Q: The target is a co-chaperone DjlA N-terminal domain-containing protein from a Marinimicrobia bacterium.

Its sequence: MDNQPEMTPLEAVTHLFVCLILADGRMDFEEREAWADAITELFPNHTEGRAVDFMQDASRTILMMDSFGRRNYAVGLCSMIKAHFSDDDLQNKFGPKVASLVEADGMVFSSEKEMVEDIEKELGIKITLED

The starting nanobody, numbered sequentially along the chain: QVQLQESGGGLVQAGGSLRLSCAASGTTLRIYAMGWYRQAPGKERELVAGINDNGSTKYADSVKGRFTISRDNAKNTVYLQMNSLKPEDTAVYYCAVYIDLDVSRFLLRQYWGQGTQVTVSS

A model of the two together, with the target as the first chain:
């Protein structure tokens, strides 16, 4: 019997955001704040301490992956996220927050663009990034 | 200012061993994770081995069973014991550390060493 604990939606979103943040190996203040803004909008009743715990756990997991592993992990997280949000919320709330996160440092790496494309496919949304 | 001092690289024959060391200095902040990456000619930089603050480790498939990562928290030093070396292990090896700059907000910053050459001759 496979009794792996199901991730909460907050946990899944946090892990996905960390996949994007750590693409260049850094978690700058602007990216950390972009994540915080996203979870506040998406999960207005979240507990701050719990969210920070999820961020630390995500970082432990994701730092130990290569780029291929991170991309596959992000795709797997999308199924849990899709199950939680309506199509309208995915397109009009979640998508813009991913865009804000990726653009927070003023640069968009090619690995981030590829991961965003995977997210678009898995969630059925369009995420517009500036060059 | 955080500084990483790498040592232990060099030339070794296939089947031989090397031990890499990387000491982090210039900080009293929590070192969240430490690891080794490598970049071979014509290839992208890849994770070789990593070790978290809780002692959990991860290895690239190509080095499992041959390489061992460890850390000495008292010295802020990470080690990579490389056994049964092969010519395909030839690369510049980079130490990386992740430091939590603000415990209340969990702001990670990655720092890199300058790299040490490992060359494995056949």
């Amino acid at each position: 019997m496979d009794n792996q604990p199901e991730m909460t939606p907050l946990e899944a979103v946090t892990h996905l955001f960390v996949c994007l943040i750590l693409a260049d190996g850094r978690m700058d203040f602007e990216e950390r704040e972009a994540w915080a803004d996203a979870i506040t909008e998406l999960f207005p009743n979240h507990t701050e301490g719990r969210a920070v715990d999820f961020m630390q756990d995500a970082s432990r997991t994701i730092l130990m992956m290569d780029s291929f592993g991170r991309r596959n992990y992000a795709v797997g997280l999308c199924s849990m996220i899709k199950a939680h949000f309506s199509d309208d919320d995915l397109q009009n709330k979640f998508g813009p927050k991913v865009a804000s996160l990726v653009e927070a440092d003023g640069m968009v790496f090619s690995s981030e663009k590829e991961m965003v494309e995977d997210i678009e496919k898995e969630l059925g949304i369009k995420i517009t990034l500036e060059d | 200012q955080v500084q990483l001092q790498e040592s232990g690289g060099g030339l070794v024959q296939a089947g031989g061993s090397l031990r890499l060391s990387c000491a982090a200095s210039g900080t009293t902040l929590r070192i969240y994770a430490m690891g080794w990456y490598r970049q071979a000619p014509g290839k992208e930089r890849e994770l070789v081995a990593g070790i978290n603050d809780n002692g959990s480790t991860k290895y690239a498939d190509s080095v499992k069973g041959r390489f061992t990562i460890s850390r000495d928290n008292a010295k802020n030093t990470v080690y990579l014991q490389m056994n049964s070396l092969k010519p395909e292990d030839t690369a510049v090896y980079y130490c990386a550390v992740y430091i939590d700059l603000d415990v209340s907000r969990f702001l990670l910053r990655q720092y890199w060493g300058q790299g040490t050459q490992v060359t494995v001759s056949s």

A: Every structure and outcome here is a computer prediction, with no lab measurement behind it.

Q: The binder's Asn52, in CDR2, rests against the target's Arg60. Characterise the binding outcome of Asn52Leu.

A: Essentially unchanged predicted binding. Leucine keeps Arg60 and also reaches the target's Met64, but the binder's Tyr32 loses its contact with target Ser59 and its hydrogen bond to the Arg60 backbone. Gains and losses may cancel, and the starting design remains the running best.

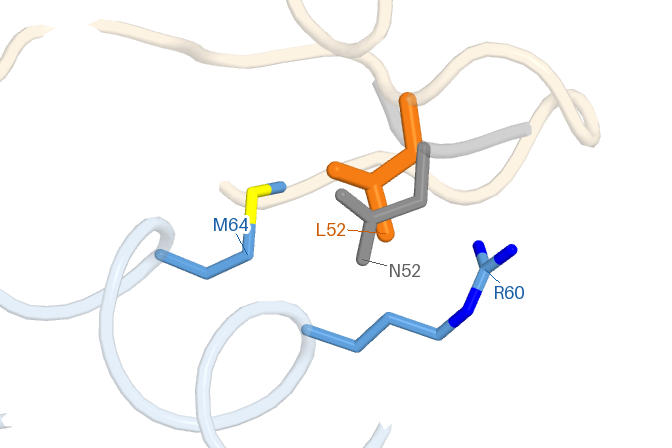
Asn52Leu beside target Arg60 and Met64, with the old side chain gray, the new one orange and the target's residues blue. In every panel, a dashed line is a polar contact in that particular model; only those that persist from model to model count as bonds in the text.

Q: The binder's Tyr32, in CDR1, lies against target Ser59, Arg60 and Leu63 and hydrogen-bonds to the backbone of Gln56 and Arg60. Its Asn52 touches Arg60, its Asp53 forms a salt bridge with that arginine, and its Leu108, in CDR3, pairs backbone to backbone with target Met27. If the running best acquires Tyr32Lys/Asn52Asp/Asp53Glu/Leu108Phe, which direction would binding move?

A: Downward, most likely. The model cannot place this variant reliably, so there are no new contacts to read. Trading an aromatic ring for a positive charge beside Arg60 could be costly, but no single substitution can be blamed.

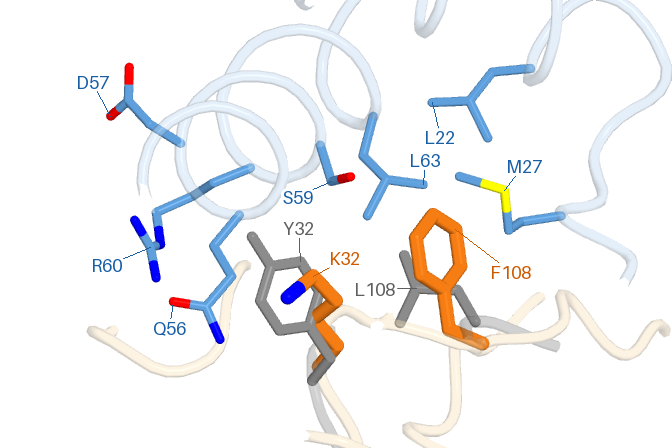
Leu108Phe and Tyr32Lys, with target residues including Met27, Gln56, Arg60 and Leu63.

Q: Tell me whether Leu108Ala, alone at the position that pairs with the target's Met27, affects binding.

A: It seems to: predicted binding weakens, and the docking becomes uncertain. Alanine can make the same backbone hydrogen bond, so that contact doesn't explain the loss. Leucine's bulk may help hold CDR3 in shape against the target's strand.

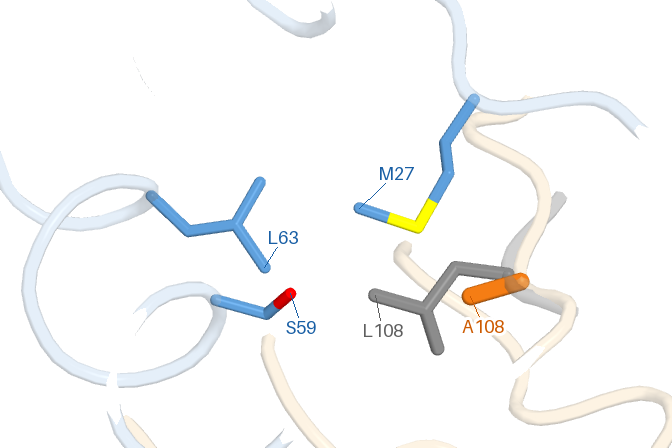
Leu108Ala with target Met27, Ser59 and Leu63.

Q: The binder's Gly50, in CDR2, only grazes target Met64. Does Gly50Glu reduce binding?

A: Yes, it is predicted to, and no dependable arrangement of the complex emerges. Glycine has no side chain, so glutamate may crowd the space beside Met64 while bringing a charge to a greasy surface.

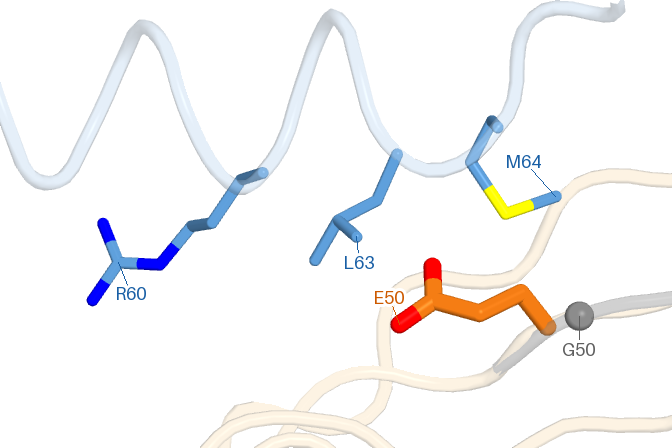
Gly50Glu near target Arg60, Leu63 and Met64.

Q: Back to the binder's Tyr32, which sits on the target helix running from Gln56 to Leu63. Tyr32Trp: good idea or bad idea for binding?

A: Good idea; predicted affinity rises, and this variant becomes the running best. Tryptophan lies against Gln56 and Arg60 without tyrosine's hydrogen bonds to the target backbone. Those bonds appear dispensable, and the broad ring may cover the hydrocarbon parts of the two side chains well.

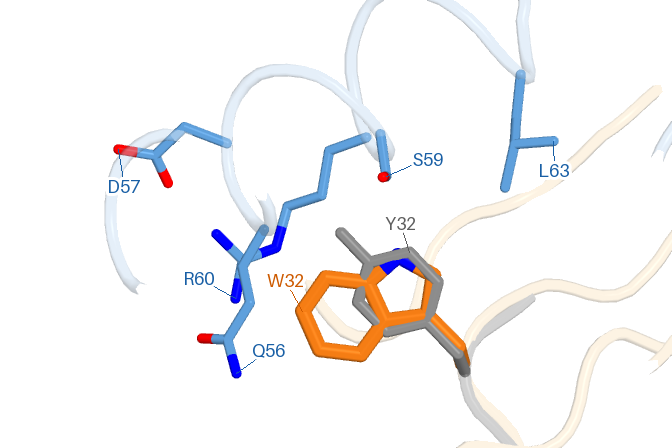
Tyr32Trp with target Gln56, Ser59, Arg60 and Leu63.

Q: In CDR3, Arg105 touches target Phe29 and hydrogen-bonds through its backbone to target Arg32, while Leu107 leans on both. The binder's Leu108 still pairs with Met27, and its Gly50 brushes Met64. Characterise the outcome of Gly50Ile/Arg105Asp/Leu107Glu/Leu108Tyr.

A: Severely impaired binding is predicted, with no trustworthy placement on the target. Two acids beside Phe29 could spoil nonpolar packing despite the nearby arginine, and the larger residues at 50 and 108 might not fit. Their separate effects are unknown.

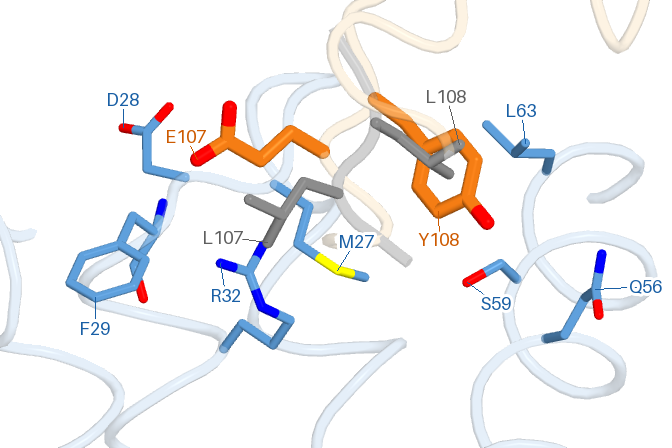
Leu108Tyr and Leu107Glu, with target residues including Met27, Asp28, Phe29 and Arg32.

Q: The binder's Gln110, also in CDR3, makes only glancing contact with target Gly25. Which way would Gln110His move binding?

A: Probably downward, and the model becomes unsure where the binder sits. Such a light contact doesn't account for that. Perhaps a rigid ring suits the space beside this target loop less well than flexible glutamine.

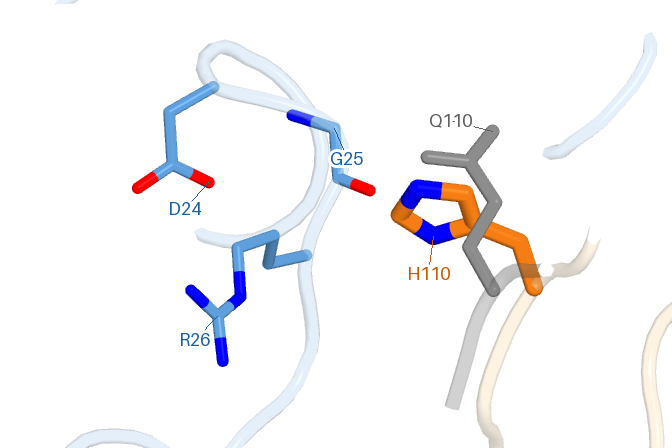
Gln110His beside target Asp24, Gly25 and Arg26.

Q: The binder's Tyr98, at the base of CDR3, contacts target Gly25 and Leu63. Tell me whether Tyr98Trp affects binding.

A: It seems to: predicted binding improves, so Trp98 joins Trp32 in the running best. The new ring settles against Leu63. No added contact explains the gain, though a larger nonpolar face may bury that leucine more fully.

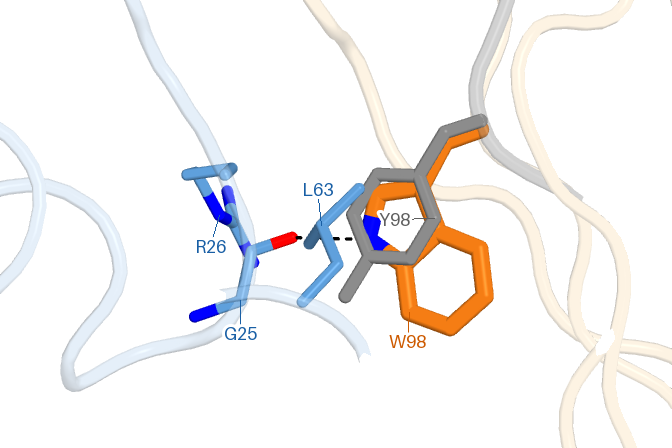
Tyr98Trp with target Gly25, Arg26 and Leu63.

Q: In this running best, the binder's Asn52 touches target Arg60 and Met64 and hydrogen-bonds to the Arg60 backbone. Does Asn52Tyr reduce binding?

A: No, it increases it in the prediction, and Tyr52 is carried forward. Tyrosine keeps the same contacts. Around it, the binder's Trp32 gains a hydrogen bond to target Gln56 and a contact with Ser59, and its Asn54 reaches Arg60, while its Lys58 leaves Met64. Since leucine made little difference earlier, the benefit may come from the ring or from these neighbouring adjustments, more than from greasiness alone.

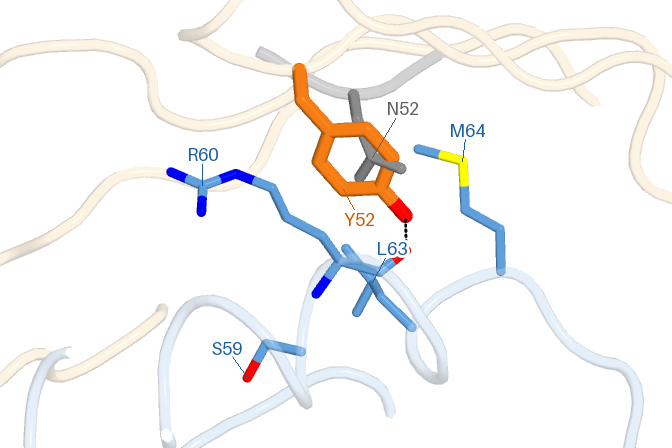
Asn52Tyr with target Ser59, Arg60, Leu63 and Met64.

Q: The binder's Trp32 now spans target Gln56, Ser59, Arg60 and Leu63, with that hydrogen bond to Gln56. Is Trp32Leu a good idea or a bad one?

A: Neither, really. Predicted binding holds steady, and the running best keeps tryptophan. Leucine only skims Arg60, and the binder's Asn54 and Lys58 lose their links to that residue. However, framework residues Tyr37 and Leu47 gain hydrogen bonds involving target Met64 and Asp66 respectively, which may compensate.

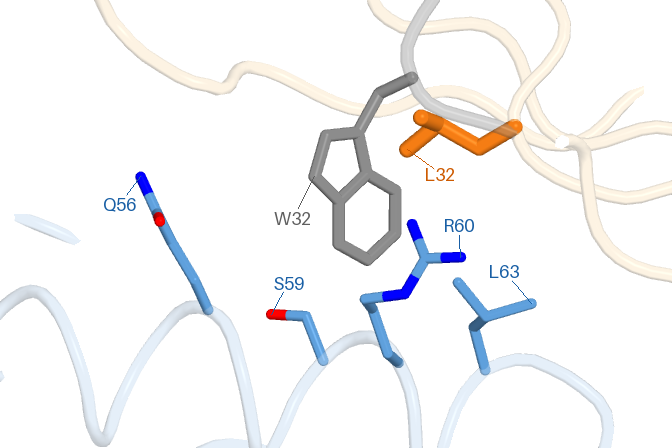
Trp32Leu with target Gln56, Ser59, Arg60 and Leu63.

Q: The binder's Trp32 still covers that helix, and its Tyr52 sits on Arg60 and Met64, bonded to the Arg60 backbone. In CDR3, Asp100 has no consistent target contact, while Arg105 meets target Phe29 and Arg32. Characterise the outcome of Trp32Leu/Tyr52Leu/Asp100Leu/Arg105Tyr.

A: Improved predicted binding, making this the running best. The binder shifts on the target: Leu32 rests on Arg60 and Leu63, Leu52 on Arg60 and Met64, and Leu100 still has no steady partner. Tyr105 keeps arginine's contacts, including the backbone hydrogen bond to target Arg32. The binder's Ala33 now reaches Leu63, and its Tyr37 and Leu47 engage Asp66, though Leu47 leaves Met64.

An uncharged ring plausibly suits Phe29 and avoids repelling the target's Arg32. Still, Trp32Leu was neutral alone and the others are not isolated, so the credit belongs to the set.

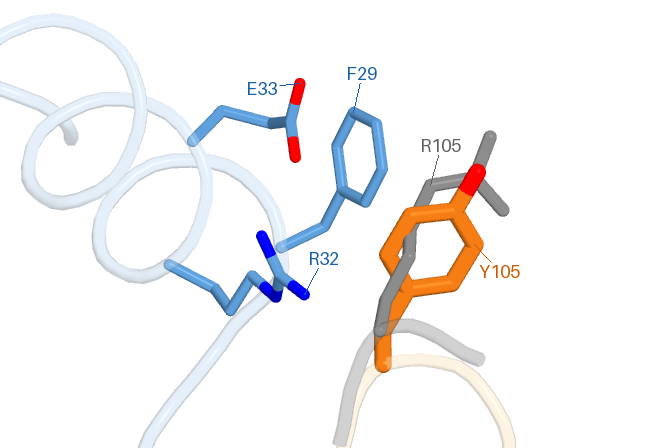
Arg105Tyr with target Phe29, Arg32 and Glu33.

Q: The binder's Leu107 nestles against target Asp28, Phe29 and Arg32. If the running best acquires Leu107Ile, where does binding go?

A: Down, according to the model. Isoleucine retains only Asp28, and the binder's Tyr105 stops packing against target Arg32. The two side chains are isomers, but isoleucine branches closer to the backbone, so shape seems to matter here beyond hydrophobicity.

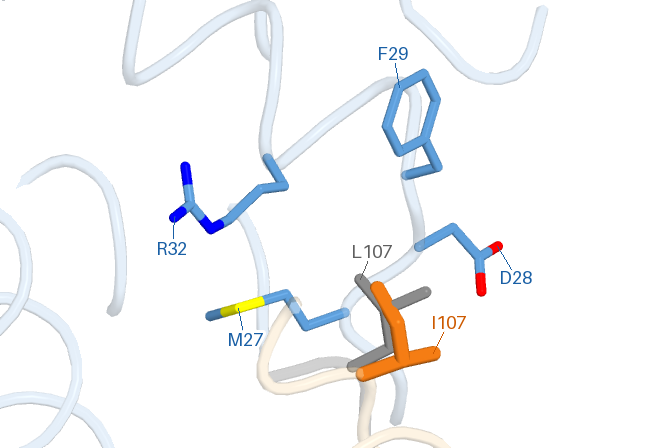
Leu107Ile with target Met27, Asp28, Phe29 and Arg32.

Q: Next door, the binder's Phe106 covers target Met55, Gln56, Ser59 and Arg60. Tell me whether Phe106Ser affects binding.

A: It appears to: computed binding weakens. Serine makes only faint contact with Met27, Met55 and Gln56. A small polar side chain probably leaves bare the helix surface that the ring buried.

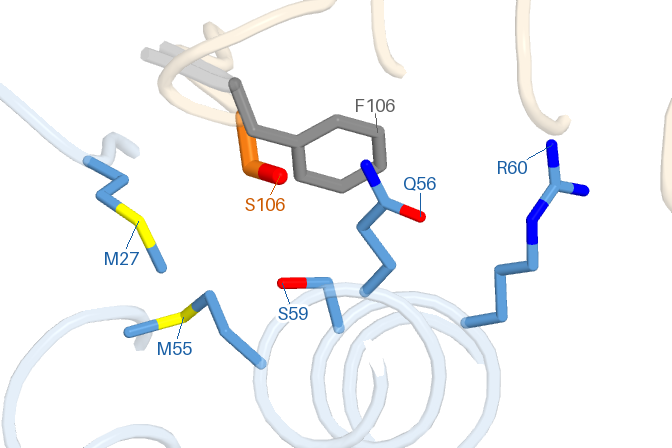
Phe106Ser with target Met27, Met55, Gln56, Ser59 and Arg60.

Q: The binder's Lys58, in CDR2, lies along target Met64 again. Does Lys58Asn reduce binding?

A: No, predicted binding holds, and the running best retains lysine. Asparagine keeps the contact and adds a hydrogen bond to the Met64 backbone. That bond may merely replace ones made with water, and the positive charge seems unnecessary.

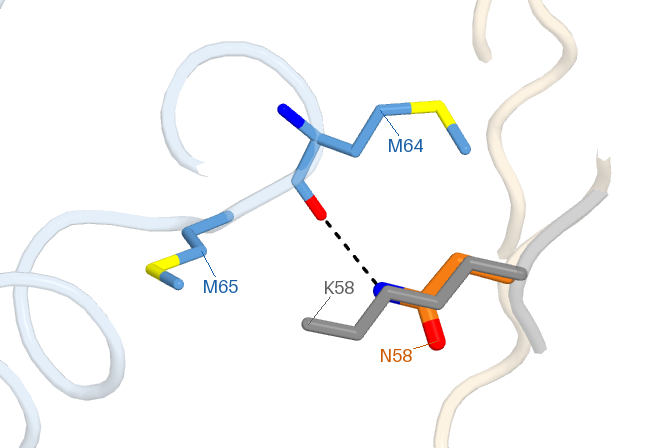
Lys58Asn beside target Met64 and Met65.

Q: The binder's Leu32 sits against target Arg60 and Leu63. Leu32Asn: good idea or bad idea?

A: Bad idea; predicted binding drops sharply. Asparagine loses Arg60 and hardly reaches Leu63, and a new contact between the binder's Leu108 and Leu63 doesn't make up for it. Asparagine is close to leucine in size, so polarity is the likely problem at a position where tyrosine, tryptophan and leucine all offer nonpolar surface.

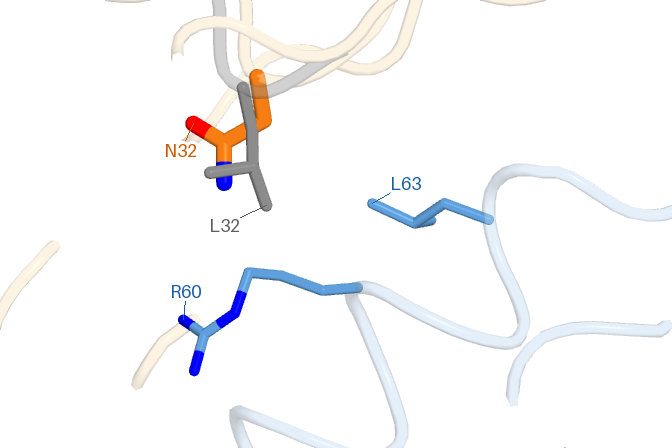
Leu32Asn with target Arg60 and Leu63.

Q: Which design comes out best overall?

A: The one carrying Tyr32Leu/Asn52Leu/Tyr98Trp/Asp100Leu/Arg105Tyr relative to the start. It is predicted to bind far better than the starting nanobody, with a confidently modelled interface.

Its sequence: QVQLQESGGGLVQAGGSLRLSCAASGTTLRILAMGWYRQAPGKERELVAGILDNGSTKYADSVKGRFTISRDNAKNTVYLQMNSLKPEDTAVYYCAVWILLDVSYFLLRQYWGQGTQVTVSS

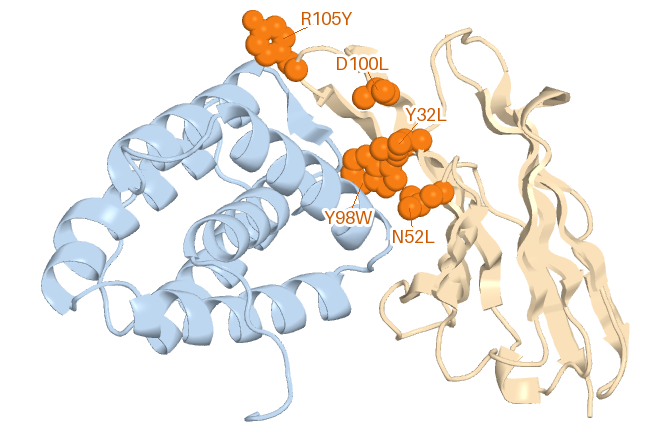
The whole final complex, with the target pale blue, the binder pale orange and the side chains that differ from the start as orange spheres.

Q: What does this target want from a binder?

A: The predictions favor nonpolar cover along the target helix from Met55 to Met64. That means leucine or tryptophan at binder position 32, phenylalanine at 106, and tryptophan at 98, which in the final design touches target Leu22, Gly25 and Leu63. At 52, tyrosine helps alone, and leucine serves in the best combination.

They also favor a CDR3 that follows the target's short strand, with Leu108 and Gln110 making backbone hydrogen bonds to Met27 and Gly25. Beside target Phe29 and Arg32, leucine is preferred at 107, and tyrosine fits at 105, though its own contribution is unproven. Position 58 accepts lysine or asparagine.

The models disfavor small polar residues at 32 and 106, isoleucine at 107, alanine at 108, histidine at 110 and glutamate in place of Gly50. Throughout, well-fitted nonpolar surface appears to count for more than added hydrogen bonds.